The binder covers a largely helical surface, together with its adjoining loops, on a member of the acyl carrier protein family from an unclassified Burkholderia. The sequence shown may be one domain of that protein. All structures and binding outcomes here come from computation, not measurement.

Target: MENGIAEKNAFVAKVIGILEHIMAHKELDIHIEPDTPLFDSRILDSVTFVEFITALEVELDVSVPDQKMSTQFFATPAHIGEHFGN

Starting minibinder, 93 residues: NSEEEISVIEIEGLRVIAYLGKDENGDPYVRLILEYKDDEDEIYIEIEQLVSQVNEGDPKIIRIKAKASPEAREELLDIAKWFMKRIAKKLAQ

A model of the two together, with the target as the first chain:
């Protein structure tokens, strides 16, 4: 129970780190929280989404099925943690 | 025509649809359509690739209709190729 929550929080922290790295590489110094709306804030778009999926699958050993490649599953870092964490 | 829709991906402004078909020799291919629209750009890309050739080169470009900068056009074409490679590789496994 407590270990599962800590692992989920660690996963979400890694997701945020990947997103901040992508933004920093584009010279955007942006702070991202677990509830940050990734598409509304323009952190994710068609280009950065592809970059993010690549990093997510390589660095966090996640496999994203096609039917989950949609805005609702990637709306916030917390949503990503809920759907792909663990 | 005996093509079957095998994937639909919708990310804000972007829609990708993939169809699986068989050519005249019975060889499976993927036909992929990428549509993108925002306030400034509108792009339609249609590409096709034999599943057996996904690791050997770029897909065949069937059609591009673009009201966008050349840079946006090339960027979205690269994205379409990325999706093609991803989808066709899953079929080849």
């Amino acid at each position: 129970m407590e270990n599962g929550i800590a692992e989920k929080n660690a996963f979400v922290a890694k997701v945020i780190g990947i997103l901040e790295h992508i933004m920093a590489h584009k010279e955007l110094d942006i702070h991202i929280e677990p509830d940050t709306p990734l598409f509304d804030s323009r952190i994710l778009d068609s280009v950065t989404f592809v970059e993010f999926i690549t990093a997510l699958e390589v660095e966090l050993d996640v496999s994203v099925p096609d039917q989950k490649m949609s805005t609702q599953f990637f709306a916030t870092p917390a949503h990503i943690g809920e759907h792909f964490g663990n | 025509n005996s093509e079957e829709e095998i994937s639909v991906i919708e990310i804000e402004g972007l829609r990708v649809i993939a169809y699986l078909g068989k050519d005249e020799n019975g060889d499976p291919y993927v036909r992929l359509i990428l549509e993108y629209k925002d306030d400034e750009d509108e792009i339609y890309i249609e590409i096709e690739q034999l599943v057996s050739q996904v690791n050997e080169g770029d897909p065949k470009i069937i059609r591009i209709k673009a009201k966008a900068s050349p840079e946006a056009r090339e960027e979205l074409l690269d994205i379409a190729k990325w999706f093609m490679k991803r989808i066709a590789k899953k079929l080849a496994q």

The covered surface includes the target's hydrophobic F39, V47, F49, V50, I53 and M69, its polar S46, T54, S70 and T71, and its acidic E57 and D66. The binder meets it with its first helix, its first two strands and the loop between them. Every edit is made to the binder, and each round is compared with the reference, the best design so far, which begins as the starting sequence.

Round 1. K90->L, against the target: probable impairment of predicted binding. The binder's K90, on the first helix, forms a salt bridge with target D66. Leucine has no charge to offer the aspartate and finds no lasting contact. A backbone hydrogen bond between binder E12 and target T71 also disappears. The lost charge pair is the likeliest cause, and the reference keeps K90.

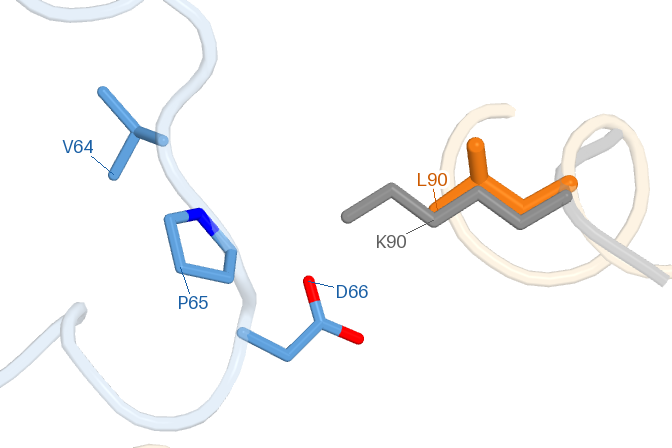
K90->L near target V64, P65 and D66, with the old side chain in gray, the new one in orange and target residues in blue. Dashes in these pictures mark polar contacts in a single prediction; the text follows the consensus of the predictions, so the two can differ.

Round 2. With E12->P/I79->K installed, the design is predicted to be an inferior binder. In the loop, E12 rests on target F39, makes the backbone hydrogen bond to T71 and sits near the like charge of D40. Proline simply packs against F39 and T71. On the helix, I79 lies against target S46, V47 and V50, while lysine keeps only the valines. A charge beside that hydrophobic pair may be costly, but this round cannot separate the edits. Neither is kept.

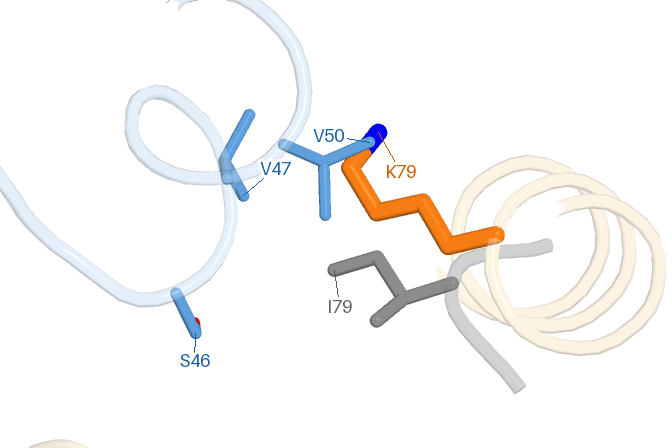
I79->K beside target S46, V47 and V50.

Round 3. In this binder, E10->R/R86->Y is predicted to reduce binding sharply. E10, on the first strand, only grazes target M69, S70 and T71. The helix residue R86 does far more: it forms salt bridges with target E57 and D66, hydrogen bonds to the V64 backbone and lies against M69. The variant cannot be placed reliably on the target, so its new contacts are unknown. Tyrosine cannot supply the positive charge, which makes it the natural suspect, though not an isolated cause. The reference stands.

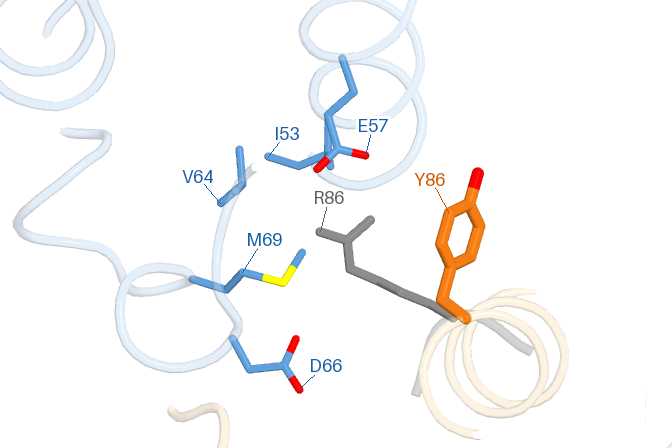
R86->Y, with the variant laid onto the earlier design's pose, among target I53, E57, V64, D66 and M69.

Round 4. I79->V, against the target: probable improvement in predicted binding. Valine touches the same target residues as isoleucine, S46, V47 and V50, so the contacts do not explain the gain. It remains hydrophobic and branched with one carbon fewer, and may let the helix settle more comfortably against the target's valines. This design becomes the reference.

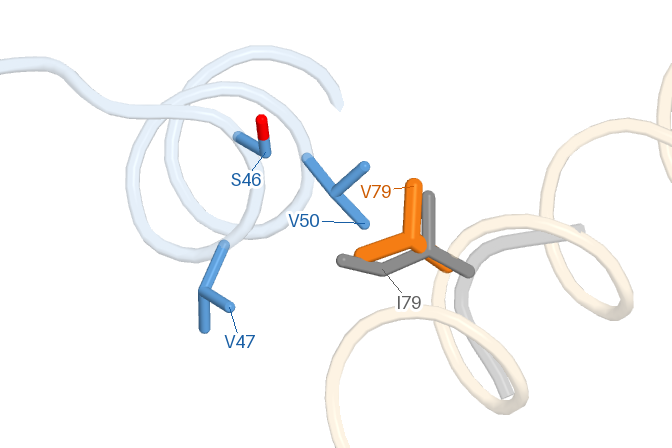
I79->V beside target S46, V47 and V50.

Round 5. With S7->Y installed, the design is expected to be a far inferior binder. S7, on the first strand, hydrogen bonds to target D66. Tyrosine only leans against that aspartate, and binder I11 loses touch with target M69. Tyrosine also has a hydroxyl, but carries it much farther from the backbone, so serine's short reach probably matters here. S7 stays.

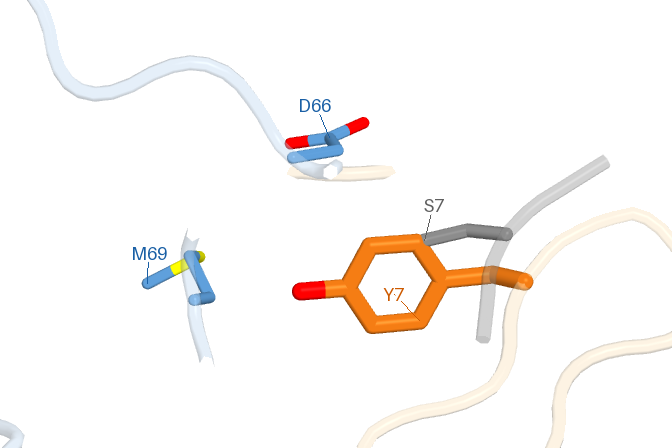
S7->Y near target D66 and M69.

Round 6. In this binder, F83->L is predicted to reduce binding greatly. In the reference, the helix residue F83 packs against target V50. Leucine gives up that contact and merely brushes M69. Hydrophobic character alone seems insufficient: the ring probably provides the reach and breadth to cover V50. F83 stays.

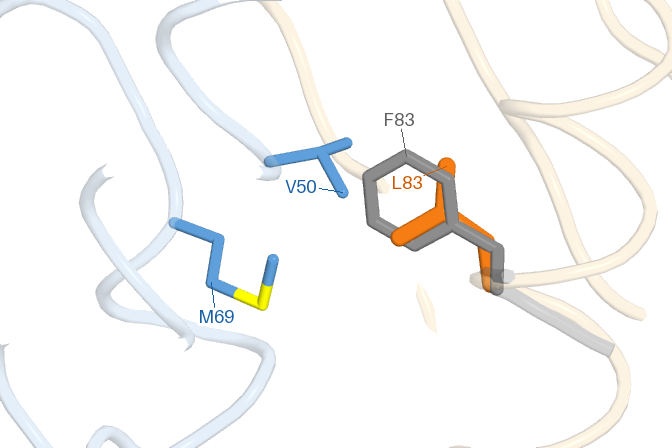
F83->L near target V50 and M69.

Round 7. R86->K, against the target: probable severe impairment of predicted binding. Lysine retains the salt bridge to target E57, the hydrogen bond to the V64 backbone and the packing on M69, but no longer pairs with D66. Binder F83 gains a contact with M69, which does not make up the difference. Arginine's broad guanidinium group can apparently span both acids where lysine's compact amine cannot. The reference keeps R86.

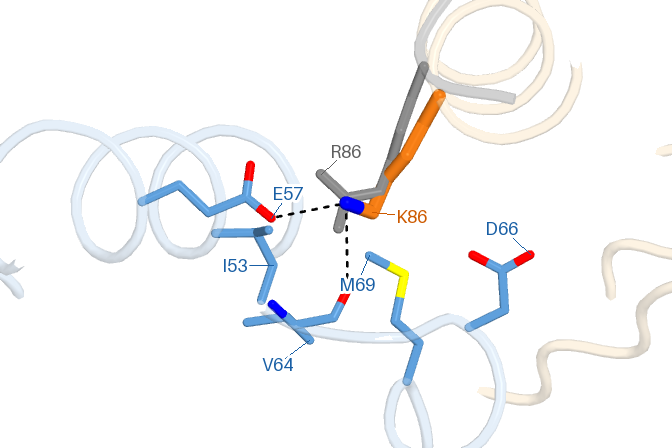
R86->K among target I53, E57, V64, D66 and M69.

Round 8. With E10->I/E12->M installed, the design is predicted to bind less well. Isoleucine at position 10 skims target M69, S70 and T71 just as glutamate does. Methionine at 12 preserves the packing on target F39 and the backbone hydrogen bond to T71, and removes the like charge near D40. That looks favorable, so the contacts leave the decline unexplained, and either edit could be responsible. Both are dropped.

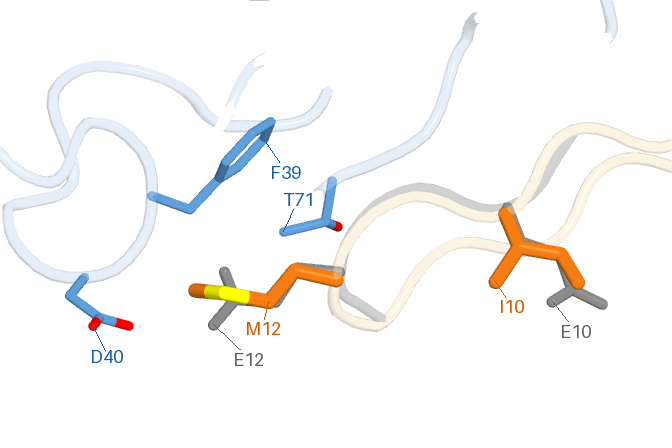
E10->I/E12->M, shown with target F39, D40 and T71.

Round 9. In this binder, V8->I leaves predicted binding about the same. Either side chain at this first-strand position makes only glancing contact with target D66. Neighboring side chains on a strand point to opposite faces, so with S7 and I9 engaging the target, an extra carbon at 8 probably has little to reach. The reference is unchanged.

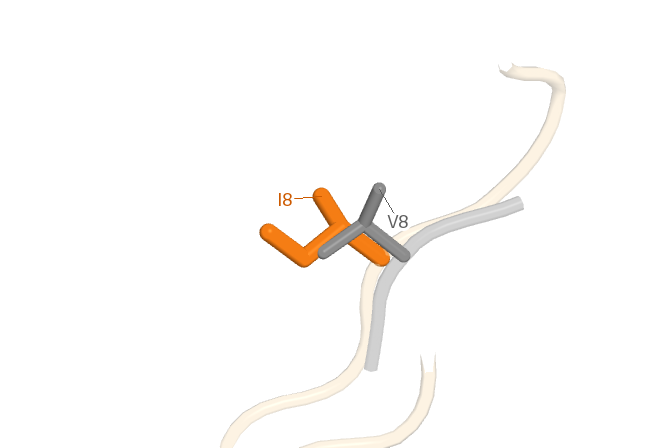
V8->I, with no target residue close enough to be drawn.

Round 10. S7->K/V79->R, against the target: probable severe impairment of predicted binding. In the reference, S7 hydrogen bonds to target D66 and V79 sits against S46, V47 and V50. The variant has no trustworthy bound arrangement, so there is no evidence that lysine pairs with D66. Both edits put a long, charged side chain in place of a small one, and crowding at either site is plausible. Neither is kept.

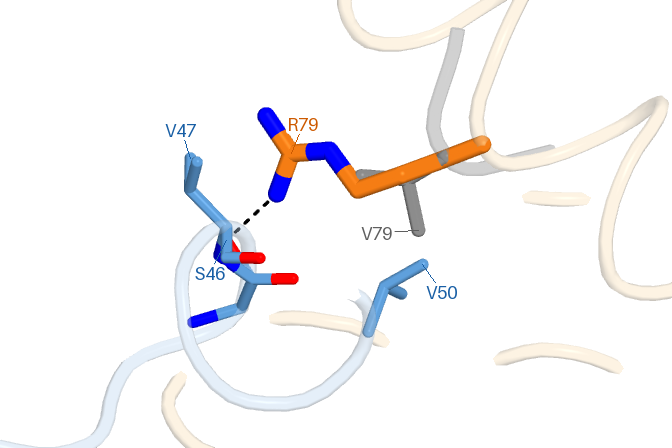
V79->R beside target S46, V47 and V50.

Round 11. With E75->R installed, the design is expected to be a weaker binder. Glutamate and arginine at this helix position both pack against target V47, so the contacts give no clear reason. The charge reversal may disturb the local electrostatics or the helix itself, since acidic residues tend to suit the beginning of a helix. E75 stays.

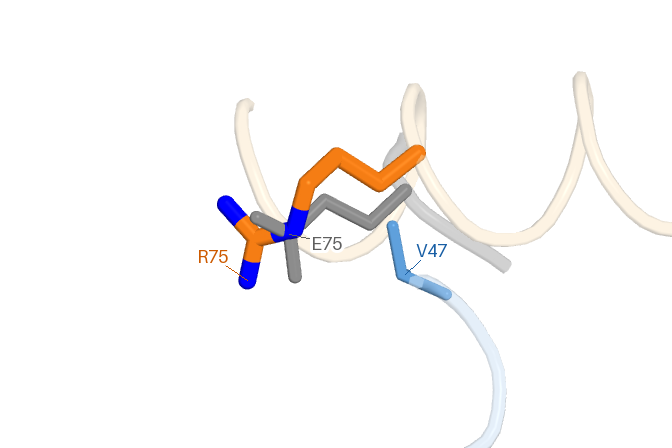
E75->R next to target V47.

Round 12. In this binder, W82->F is predicted to reduce binding. W82, on the helix, covers target V50 and I53 and hydrogen bonds to T54. Phenylalanine holds on to V50 alone. It is smaller and lacks the indole NH, which suggests that tryptophan contributes both through its broad face and through its polar edge. The reference keeps W82.

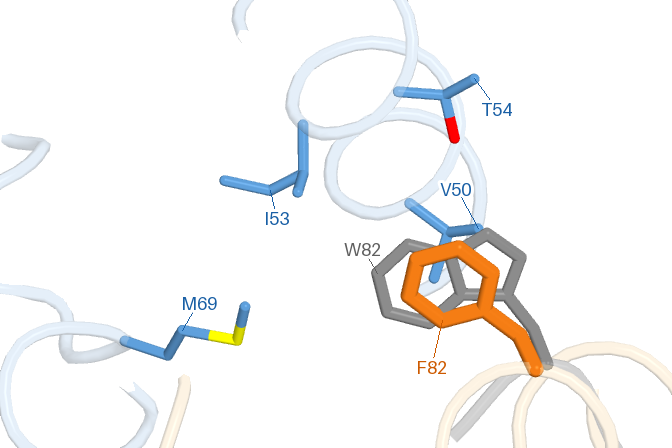
W82->F among target V50, I53, T54 and M69.

Round 13. Y36->F/K90->R, against the target: probable improvement in predicted binding. Position 36, on the third strand, only brushes target S46, with or without its hydroxyl. Arginine at 90 maintains the salt bridge that lysine makes with target D66. Arginine may grip the carboxylate better, or phenylalanine may sit better within the binder, but the unchanged contacts settle neither idea and the credit belongs to the pair. Both edits join the reference, alongside V79.

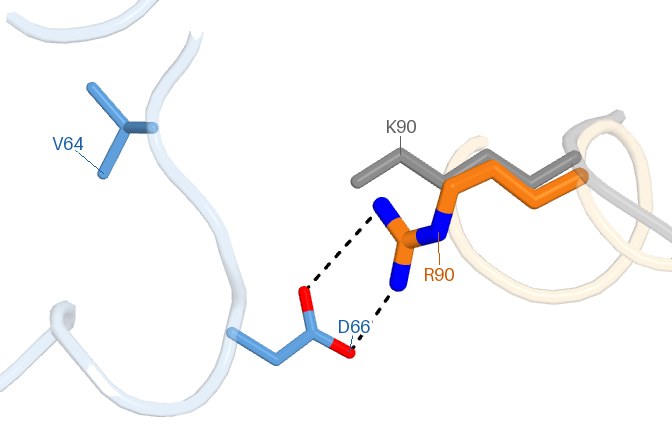
K90->R near target V64 and D66.

Round 14. With E75->R/R90->Y installed, the design is predicted to be a much poorer binder. R75 still packs on target V47, but now lies near the like charge of target K26. Tyrosine at 90 loses the D66 salt bridge and makes no stable contact instead. Binder L14 picks up target S46, while E12 loses both its backbone hydrogen bond to T71 and its closeness to D40. E75->R alone is unfavorable in round 11, as is an uncharged residue at 90 in round 1, so both probably contribute. The reference stands.

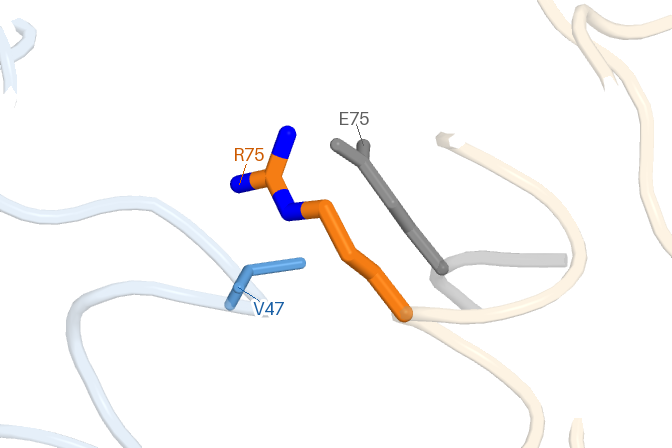
E75->R, shown with target V47.

Round 15. In this binder, E12->P is predicted to boost binding. Proline gives up the backbone hydrogen bond to target T71, but packs against both F39 and T71 and removes the negative charge near D40. Binder L14 and F36 now rest on target S46, while I11 leaves M69. Methionine also removes that charge in round 8 without a net gain, though alongside another edit, so proline's compact ring and stiffening of the loop may matter too. The result also points to I79->K as the liability in round 2, although the reference has changed since. P12 is carried forward.

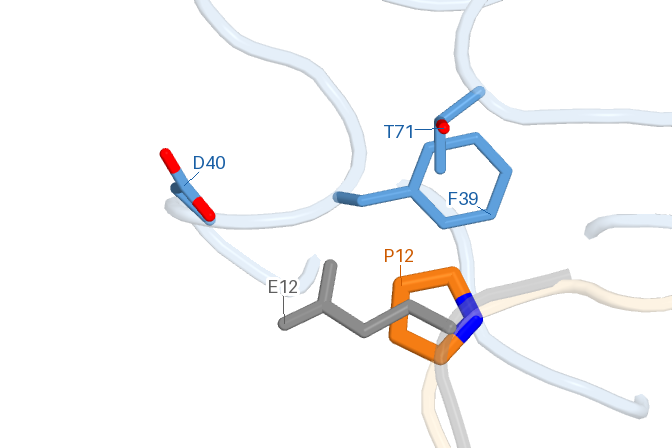
E12->P near target F39, D40 and T71.

Round 16. F36->S, against the target: probable severe impairment of predicted binding. F36 now packs against target S46, and serine makes no persistent contact with the target. The penalty is large for so modest a contact, so the ring may also brace the binder's sheet and help present the neighboring side chains. F36 stays.

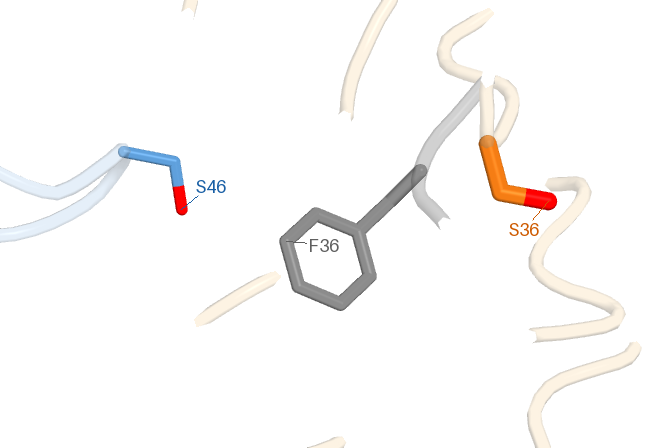
F36->S near target S46.

Round 17. With G57->I/W82->F installed, the design is expected to be an inferior binder. The binder's loop position 57 has no regular contact with the target as either glycine or isoleucine. F82 keeps target V50 and I53 but loses M69 and the hydrogen bond to T54. Binder F83 takes up contact with M69, and R86 loses its salt bridge to D66. The decline agrees with W82->F alone in round 12, though replacing a loop glycine could add strain. Neither edit is kept.

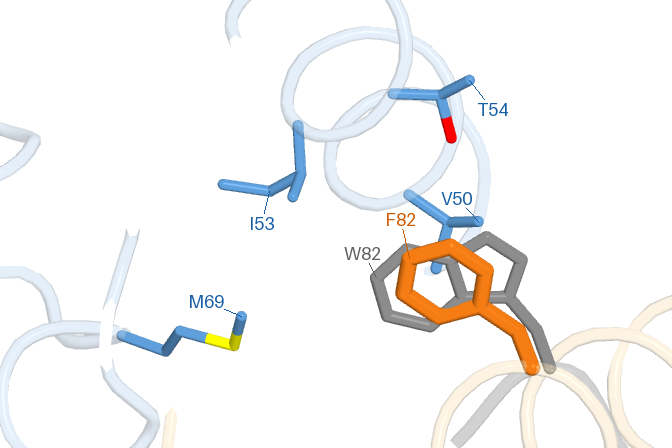
W82->F, shown with target V50, I53, T54 and M69.

Round 18. In this binder, L76->R/W82->F leaves predicted binding essentially unaltered. L76, on the helix, hardly reaches target S46, whereas arginine hydrogen bonds to it and packs against V47. A salt bridge also appears between binder D39 and target R42. F82 again keeps target V50 and I53 while losing M69 and T54. The new contacts plausibly offset the loss of tryptophan, but L76->R is not tested alone. The reference is retained.

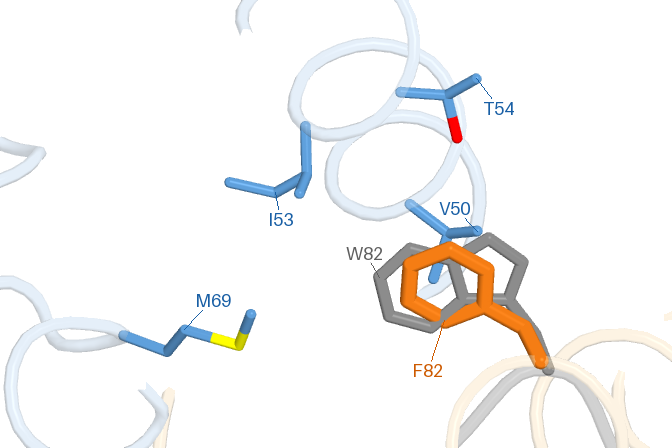
W82->F beside target V50, I53, T54 and M69.

The best design overall is the reference from round 15, which carries E12->P/Y36->F/I79->V/K90->R. It is predicted to bind far better than the starting design, and its interface is modelled with confidence.

Final design: NSEEEISVIEIPGLRVIAYLGKDENGDPYVRLILEFKDDEDEIYIEIEQLVSQVNEGDPKIIRIKAKASPEAREELLDVAKWFMKRIAKRLAQ

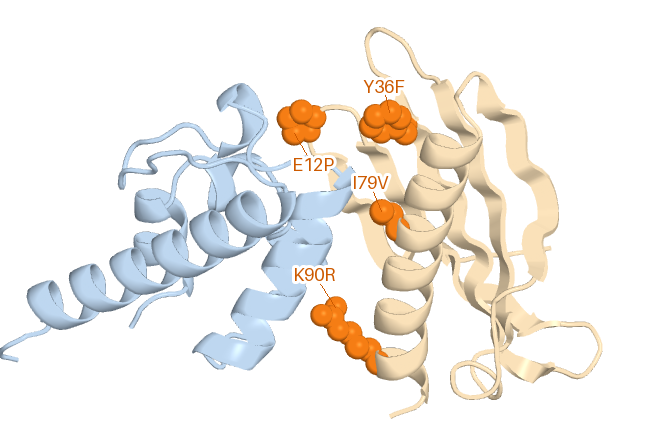
The whole final complex, with the target in pale blue, the binder in pale orange and the side chains that differ from the start as orange spheres.

Over the target's hydrophobic patch at V47, V50 and I53, the predictions favor side chains of well-matched size. The binder's helix does best with a small valine at 79, a phenylalanine at 83 against V50, and a tryptophan at 82 that also reaches M69 and hydrogen bonds to T54. At the target's acidic E57 and D66, they favor arginine at 86, pairing with both, and a positive residue at 90. In the final model R90 pairs with D66 and joins R86 in hydrogen bonding to the V64 backbone, while the short S7 also hydrogen bonds to D66.

Along the binder's strands and loop, the favored design has proline at 12 against target F39 and T71, and an aromatic ring at 36 beside L14 on target S46. I9 covers target D66 and M69, and I11 covers F39, F49 and S70, though neither isoleucine is varied here.

The predictions argue against shrinking the rings at 36, 82 or 83, exchanging R86 even for lysine, removing the charge at 90, placing a bulky residue at 7 or reversing the charge of E75. Long basic side chains at 79 also look unfavorable, though they appear only in paired edits. Positive charge seems to help where it meets the target's carboxylates with the right geometry, and is no general remedy across this surface.